# Editing an antibody Fv against a RidA family protein

The surface this antibody covers is mostly loops: a proline-rich stretch near the target's N terminus and neighboring loops bearing aromatic and aliphatic side chains. The target is a RidA family protein from Pseudomonadota.

Target sequence: MELISTQPRTMPPGPFSQAFRHGDIVYVAGQVAYDGETGKPVLGDIKAQTRQTLKNLKAVLEAAGSSLDKVLKLTCILPNFPQDYVGFNEAFKEFFPGPHFPARTSIQAGLLGGFVVEIEAIAVCERK

Starting Fv: VH: QVQLQQSGAELSKPGASVKMSCKASGYEFEYDATHWIKQRPGQGLEWIGYILLFMRSIEYNQNFKDKATLTADKSSSTAYMELSSLTSEDSAVYYCARGNRGLDYWGQGTTLTVSS VL: DIQLTQSPSSLAVSAGDNVTMSCKSSQSLAPSSNGKYDLAWYQQKPGQSPKLLIYWSSKRHSGVPDRFTGSGSGTDFTLTISRVQVEDLAIYYCHQIEYPPTFGGGTKLEIK

Computed backbone of the complex, before any changes:
Amino acid sequence: MELISTQPRTMPPGPFSQAFRHGDIVYVAGQVAYDGETGKPVLGDIKAQTRQTLKNLKAVLEAAGSSLDKVLKLTCILPNFPQDYVGFNEAFKEFFPGPHFPARTSIQAGLLGGFVVEIEAIAVCERK
Amino acid sequence: QVQLQQSGAELSKPGASVKMSCKASGYEFEYDATHWIKQRPGQGLEWIGYILLFMRSIEYNQNFKDKATLTADKSSSTAYMELSSLTSEDSAVYYCARGNRGLDYWGQGTTLTVSS
Amino acid sequence: DIQLTQSPSSLAVSAGDNVTMSCKSSQSLAPSSNGKYDLAWYQQKPGQSPKLLIYWSSKRHSGVPDRFTGSGSGTDFTLTISRVQVEDLAIYYCHQIEYPPTFGGGTKLEIK
């Protein structure tokens, strides 16, 4: 299995990896609205945070030889559920325009650091 | 201007505890990790741990987990390190440093002398 | 934990010489997608705090002269100082930032 990293990192420091690739599948850690260029969170509303989060997810997927259109499964965590769900879906469609959306689970759970969305992914990648 | 200002020199006795401070300015303190590093006289650098407020993350070098306690106060932009059960082996200069792309800004160091 | 071994432990050179020093990790560091590694180099002059020279294995920190060059991959990393100057008298430390972070033992550079 292969460790996948980006520079700048898409995640704050901590005891976790950005992603692992094994065979033709990549497992991407939960991304949040962390801006690796500034080293700071983007603490705007749900749409601003969803855009940054999905930008980060896209970067990690591309580093793994994958892309957003190769995502099989997403898990989305929203602390302010259901009030943020409409805004989340609006920003989500900017990155996943359809008509064949990835399989997706959305749950309510708390997040640290003022984040209002976290998204992890499982995607297909090309073999080296 | 990013700056880390550390508290003054400490003279302590074996068995006591000491708490030193690291005041940050010129950046948003809660979003960058503050690392602590030990340097004994004539020796190299030894990583103690870091604290990162916005993720509520505190991590220690295994060798220091029973020696050092890291805290921070967001309102004063100050990180603290407390060393307990002091011995002569704890006599060193202690640095705080901002963790970003490497440890890009360092405090001036706090000298701790543990004497009988 | 990843151990960093620096060599030589010390060296003495003349002003104007080129100097190369090594930092070897006990296991391969993970590259980023752009081929950079989470490894940094620091300069500590006598009586001063350490100062960042190089981050991401090869990127010079702001204000660092271009005669300082970081390179390497995997387990083997190098700091090169071209046309060494008297003010380069220092101990040089490498530092890896993968969890948990660790420092190398240092290389002392003297100007004879």

HC and LC mark the binder's heavy and light chains, and residues without either mark belong to the target. Numbering is sequential along each chain. All structures and binding changes here are computed predictions, not laboratory observations. Each candidate is made from, and compared with, the incumbent, the best design so far.

## 1. What does LC S33L + LC W56V do?

Predicted binding is weaker. In the incumbent, LC Ser33 rests against Ala63, while LC Trp56 hydrogen-bonds to Gln7 and covers Gln7 and Pro8. The candidate has no reliable pose. Valine lacks the indole's breadth and hydrogen-bond donor, a plausible cost, though the leucine may also contribute.

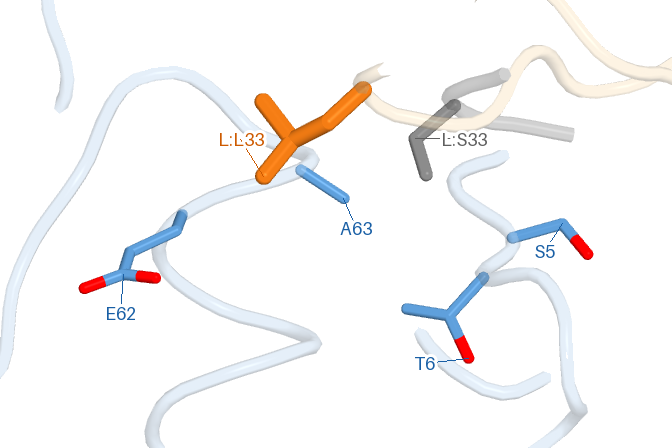
LC S33L, with the old side chain gray, the new one orange, and target Ser5, Thr6, Glu62 and Ala63 blue. The close-ups each come from a single predicted structure, whose polar contacts are dashed; the text goes by what most predictions agree on, which may be fewer bonds.

## 2. How does HC Y50S + LC S32N fare?

The modelled interface deteriorates sharply. HC Tyr50 in CDR-H2 only grazes Pro13 and Gly14, and LC Ser32 in CDR-L1 lies against Thr6 and Gln7. The new contacts are uncertain, so either removing the ring or enlarging the serine could be responsible.

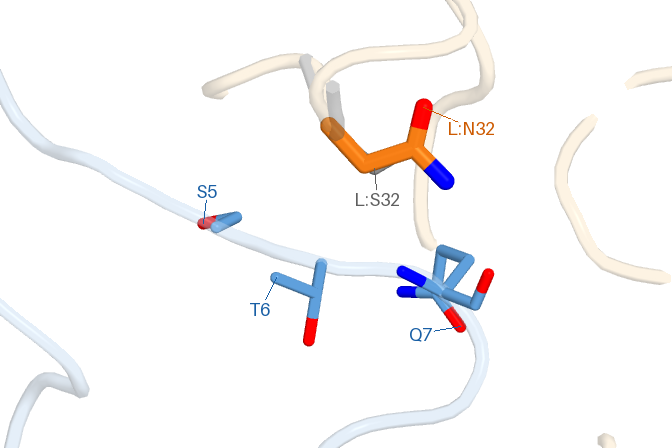
LC S32N near Ser5, Thr6 and Gln7, with the candidate laid onto the earlier design's pose.

## 3. What comes of HC Y31W + HC Y50T?

The pair is computed to be unfavorable. HC Tyr31 in CDR-H1 leans on Lys40, Pro41 and Leu43, where tryptophan may be too bulky. But the HC Tyr50 ring is also removed again, and no dependable pose helps separate the effects.

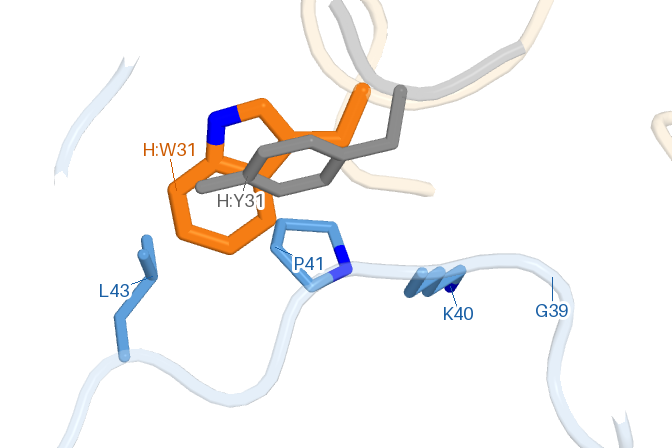
HC Y31W beside Gly39, Lys40, Pro41 and Leu43.

## 4. What happens with HC F54M + LC A30Y?

This candidate's predicted binding is weaker. HC Phe54 in CDR-H2 nestles among Pro12, Tyr34, Pro41, Gly113 and Phe115, with a backbone-to-backbone hydrogen bond to Gly113. LC Ala30 touches Leu3. Flexible methionine may fill that largely nonpolar pocket less well than a flat ring, but the candidate's placement is unresolved and the tyrosine could matter too.

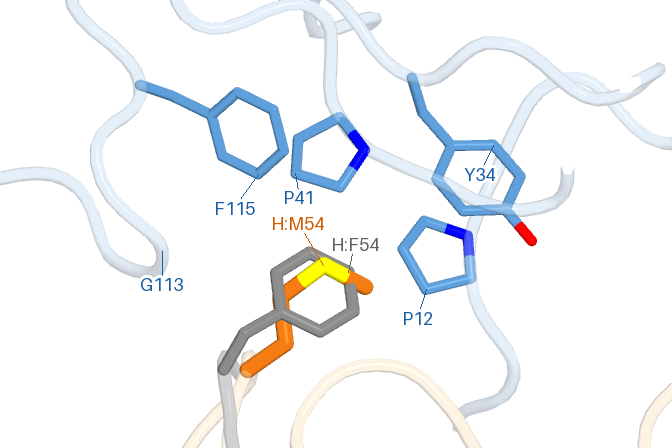
HC F54M among Pro12, Tyr34, Pro41, Gly113 and Phe115.

## 5. What is the effect of HC R56E?

Predicted binding is stronger, and this candidate becomes the incumbent. Arginine and glutamate at this CDR-H2 position both rest against Leu112, so the contacts do not explain the gain. Reversing the charge may suit the wider electrostatic surroundings.

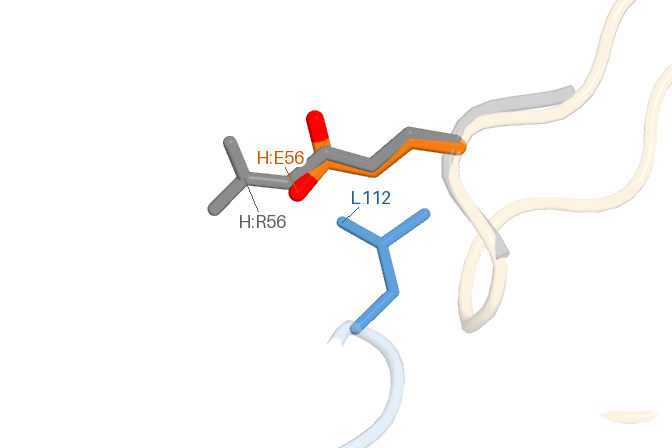
HC R56E next to Leu112.

## 6. How does LC D38E compare?

Predicted binding is about the same, so the incumbent stays. LC Asp38 in CDR-L1 hydrogen-bonds to Gln7 and forms a salt bridge with Arg9. The longer glutamate merely lies against Arg9, and LC Trp56 loses contact with Pro8. Those exact bonds therefore seem dispensable, at least while the negative charge remains.

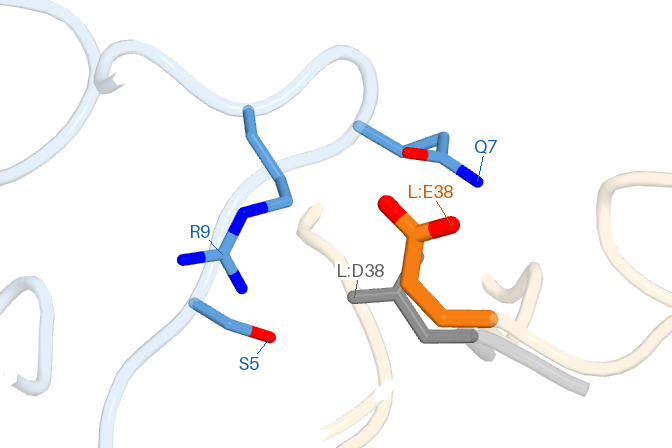
LC D38E with Ser5, Gln7 and Arg9.

## 7. What about HC R101V + LC D38T?

The combination is computed to be highly unfavorable. In the incumbent, HC Arg101 in CDR-H3 hydrogen-bonds to the Glu37 backbone, and LC Asp38 engages Gln7 and Arg9. The candidate cannot be placed with confidence. Valine's side chain offers no hydrogen bond and threonine no charge to pair with Arg9, so either loss may contribute.

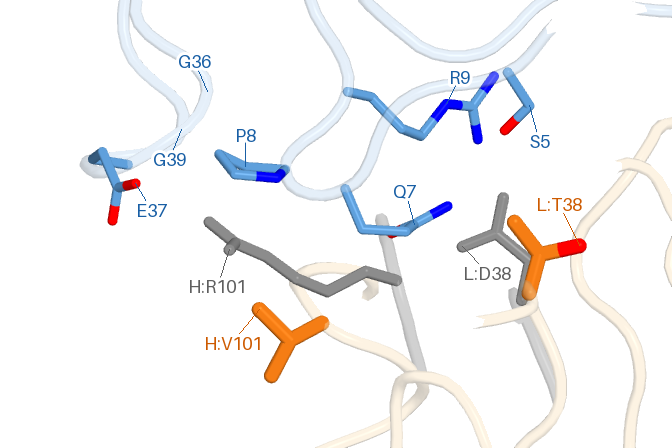
HC R101V + LC D38T, with target residues including Gln7, Arg9 and Glu37.

## 8. What does HC Y31V do?

Predicted binding is far weaker. The incumbent's HC Tyr31 lies across Lys40 and Pro41, while valine's contacts remain uncertain. This lone edit shows that the position matters: a short, branched side chain probably cannot replace the broad face a ring offers to proline and lysine's carbon chain.

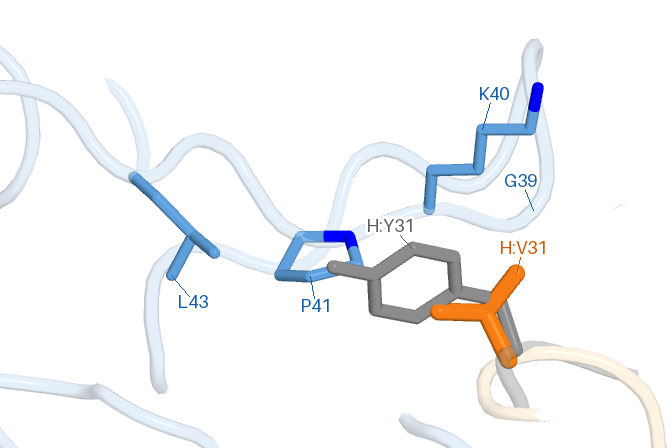
HC Y31V near Lys40, Pro41 and Leu43, with the candidate laid onto the earlier design's pose.

## 9. How does LC S32A + LC N34F turn out?

The modelled interface deteriorates greatly. Beforehand, LC Ser32 contacts Thr6 and Gln7, and LC Asn34 just brushes Gln7; afterward, no trustworthy pose emerges. Both edits remove polar groups facing a polar stretch of the target, which may be a poor match.

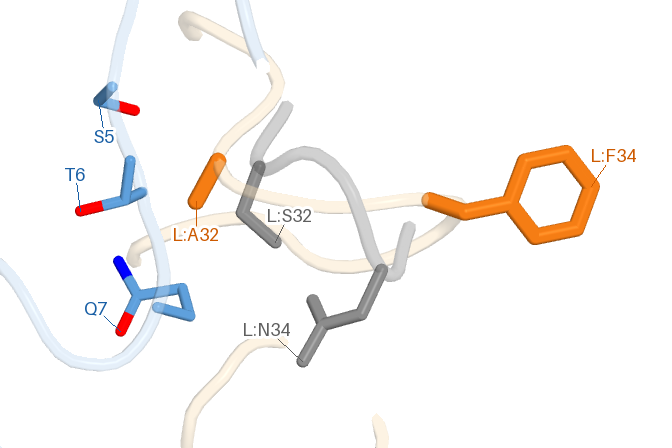
LC S32A + LC N34F alongside Ser5, Thr6 and Gln7.

## 10. What follows from HC F54W + HC E59K?

Much weaker binding is predicted. HC Phe54 occupies the pocket lined by Tyr34 and Phe115, and HC Glu59, also in CDR-H2, touches Pro15. Tryptophan may overfill the pocket, or the added positive charge may be unwelcome. The candidate's geometry is too uncertain to decide.

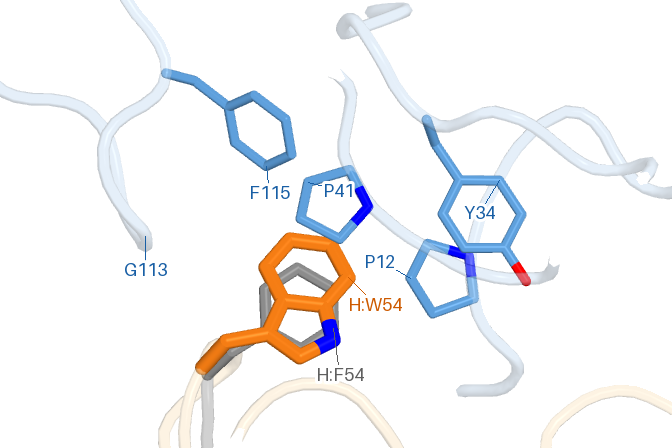
HC F54W among Pro12, Tyr34, Pro41, Gly113 and Phe115.

## 11. How does LC S32N + LC W56F fare?

These edits are computed to be strongly unfavorable. Both original residues contact Gln7, and phenylalanine cannot supply the hydrogen bond that LC Trp56 makes there. Asparagine, present in another large loss, may also crowd Thr6 and Gln7. Without a reliable pose, both explanations are tentative.

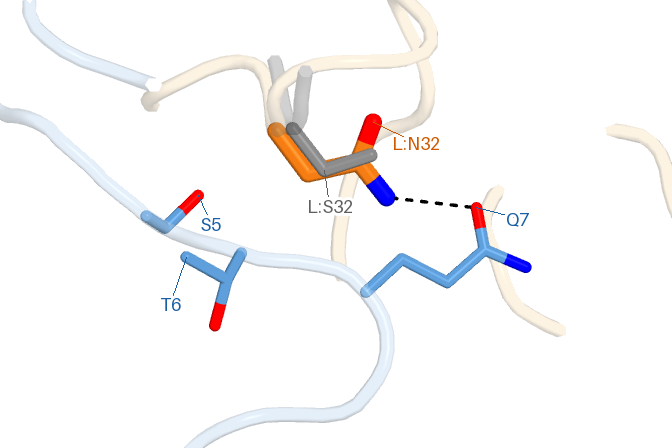
LC S32N facing Ser5, Thr6 and Gln7.

## 12. What happens with HC G102A + LC I97G?

The modelled interface improves, and both edits are carried forward. Neither position, in CDR-H3 and CDR-L3 respectively, contacts the target consistently before or after. Elsewhere, LC Tyr99 gains contact with Gly14, and LC Asp38 loses its hydrogen bond to Gln7. The benefit may be indirect, arising from how the loops settle.

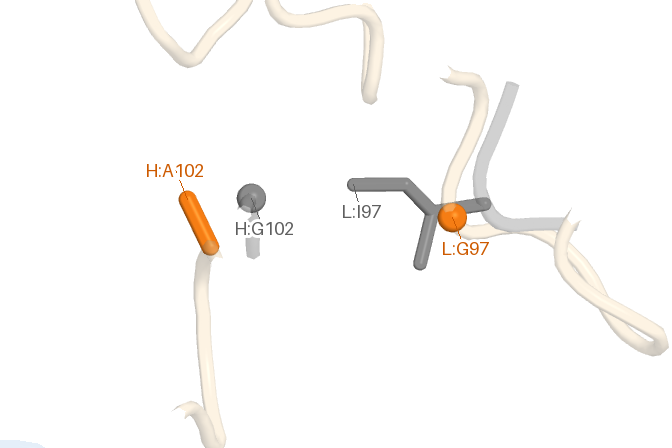
HC G102A + LC I97G, with no target residue close enough to draw.

## 13. What comes of LC P31G + LC S32T?

Predicted binding is stronger, making this the incumbent. LC Gly31 skims Ser5 as the proline did, LC Thr32 keeps the contacts with Thr6 and Gln7, and LC Ser33 loses its contact with Ala63. The contacts offer no clear cause. Glycine may relax CDR-L1, while threonine preserves the hydroxyl that asparagine and alanine lack.

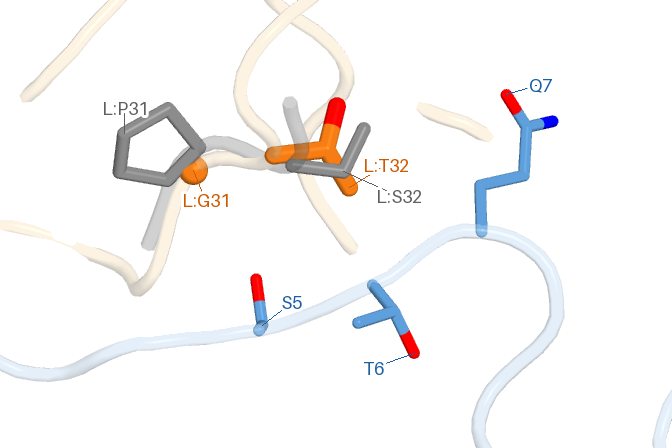
LC P31G + LC S32T beside Ser5, Thr6 and Gln7.

## 14. What does HC R101T + LC A30F do?

The modelled interface deteriorates severely. In this incumbent, HC Arg101 hydrogen-bonds to the Met11 backbone despite sitting near the like-charged Arg9. Threonine loses that bond and scarcely reaches Arg9. LC Phe30 keeps Leu3 and adds Phe20, but HC Tyr50 loses its hydrogen bond to the Pro13 backbone, and LC Tyr99 leaves Gly14. Losses along the proline-rich loop appear to outweigh the added nonpolar contact.

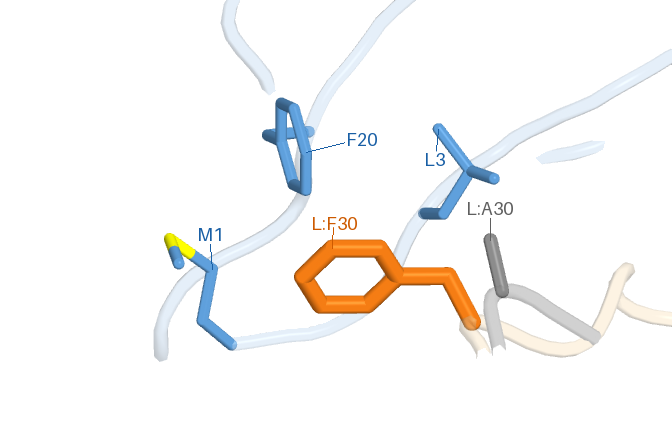
LC A30F near Met1, Leu3 and Phe20, with the old binder laid onto the new pose.

## Which design comes out best?

Candidate 13 does, carrying HC R56E + HC G102A + LC P31G + LC S32T + LC I97G. Its predicted binding is far stronger than the starting design's, and its interface is modelled with moderate confidence.

Final Fv: VH: QVQLQQSGAELSKPGASVKMSCKASGYEFEYDATHWIKQRPGQGLEWIGYILLFMESIEYNQNFKDKATLTADKSSSTAYMELSSLTSEDSAVYYCARGNRALDYWGQGTTLTVSS VL: DIQLTQSPSSLAVSAGDNVTMSCKSSQSLAGTSNGKYDLAWYQQKPGQSPKLLIYWSSKRHSGVPDRFTGSGSGTDFTLTISRVQVEDLAIYYCHQGEYPPTFGGGTKLEIK

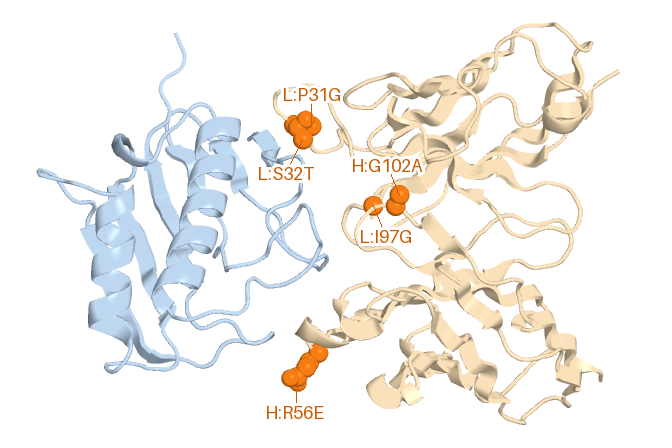
The final complex, with the target pale blue, the binder pale orange and side chains that differ from the start as orange spheres.

## What does this target want from a binder?

The predictions favor aromatic rings against the target's prolines: HC Phe54 in the pocket of Pro12, Tyr34, Pro41 and Phe115, and HC Tyr31 on Lys40 and Pro41. HC Tyr50 and HC Arg101 hydrogen-bond to the proline-rich loop's backbone, while LC Tyr99 covers Gly14 and Pro15.

Along Thr6 to Arg9, they favor a small hydroxyl side chain at LC 32, tryptophan at LC 56 and either acidic residue at LC 38. The computed gains come from glutamate at HC 56 and from paired loop edits that leave the main anchors in place.

The clearest thing to avoid is valine at HC 31. Resizing the other aromatic anchors, replacing HC Arg101 or making CDR-L1 less polar near Gln7 also looks unfavorable, although that evidence comes only from paired edits.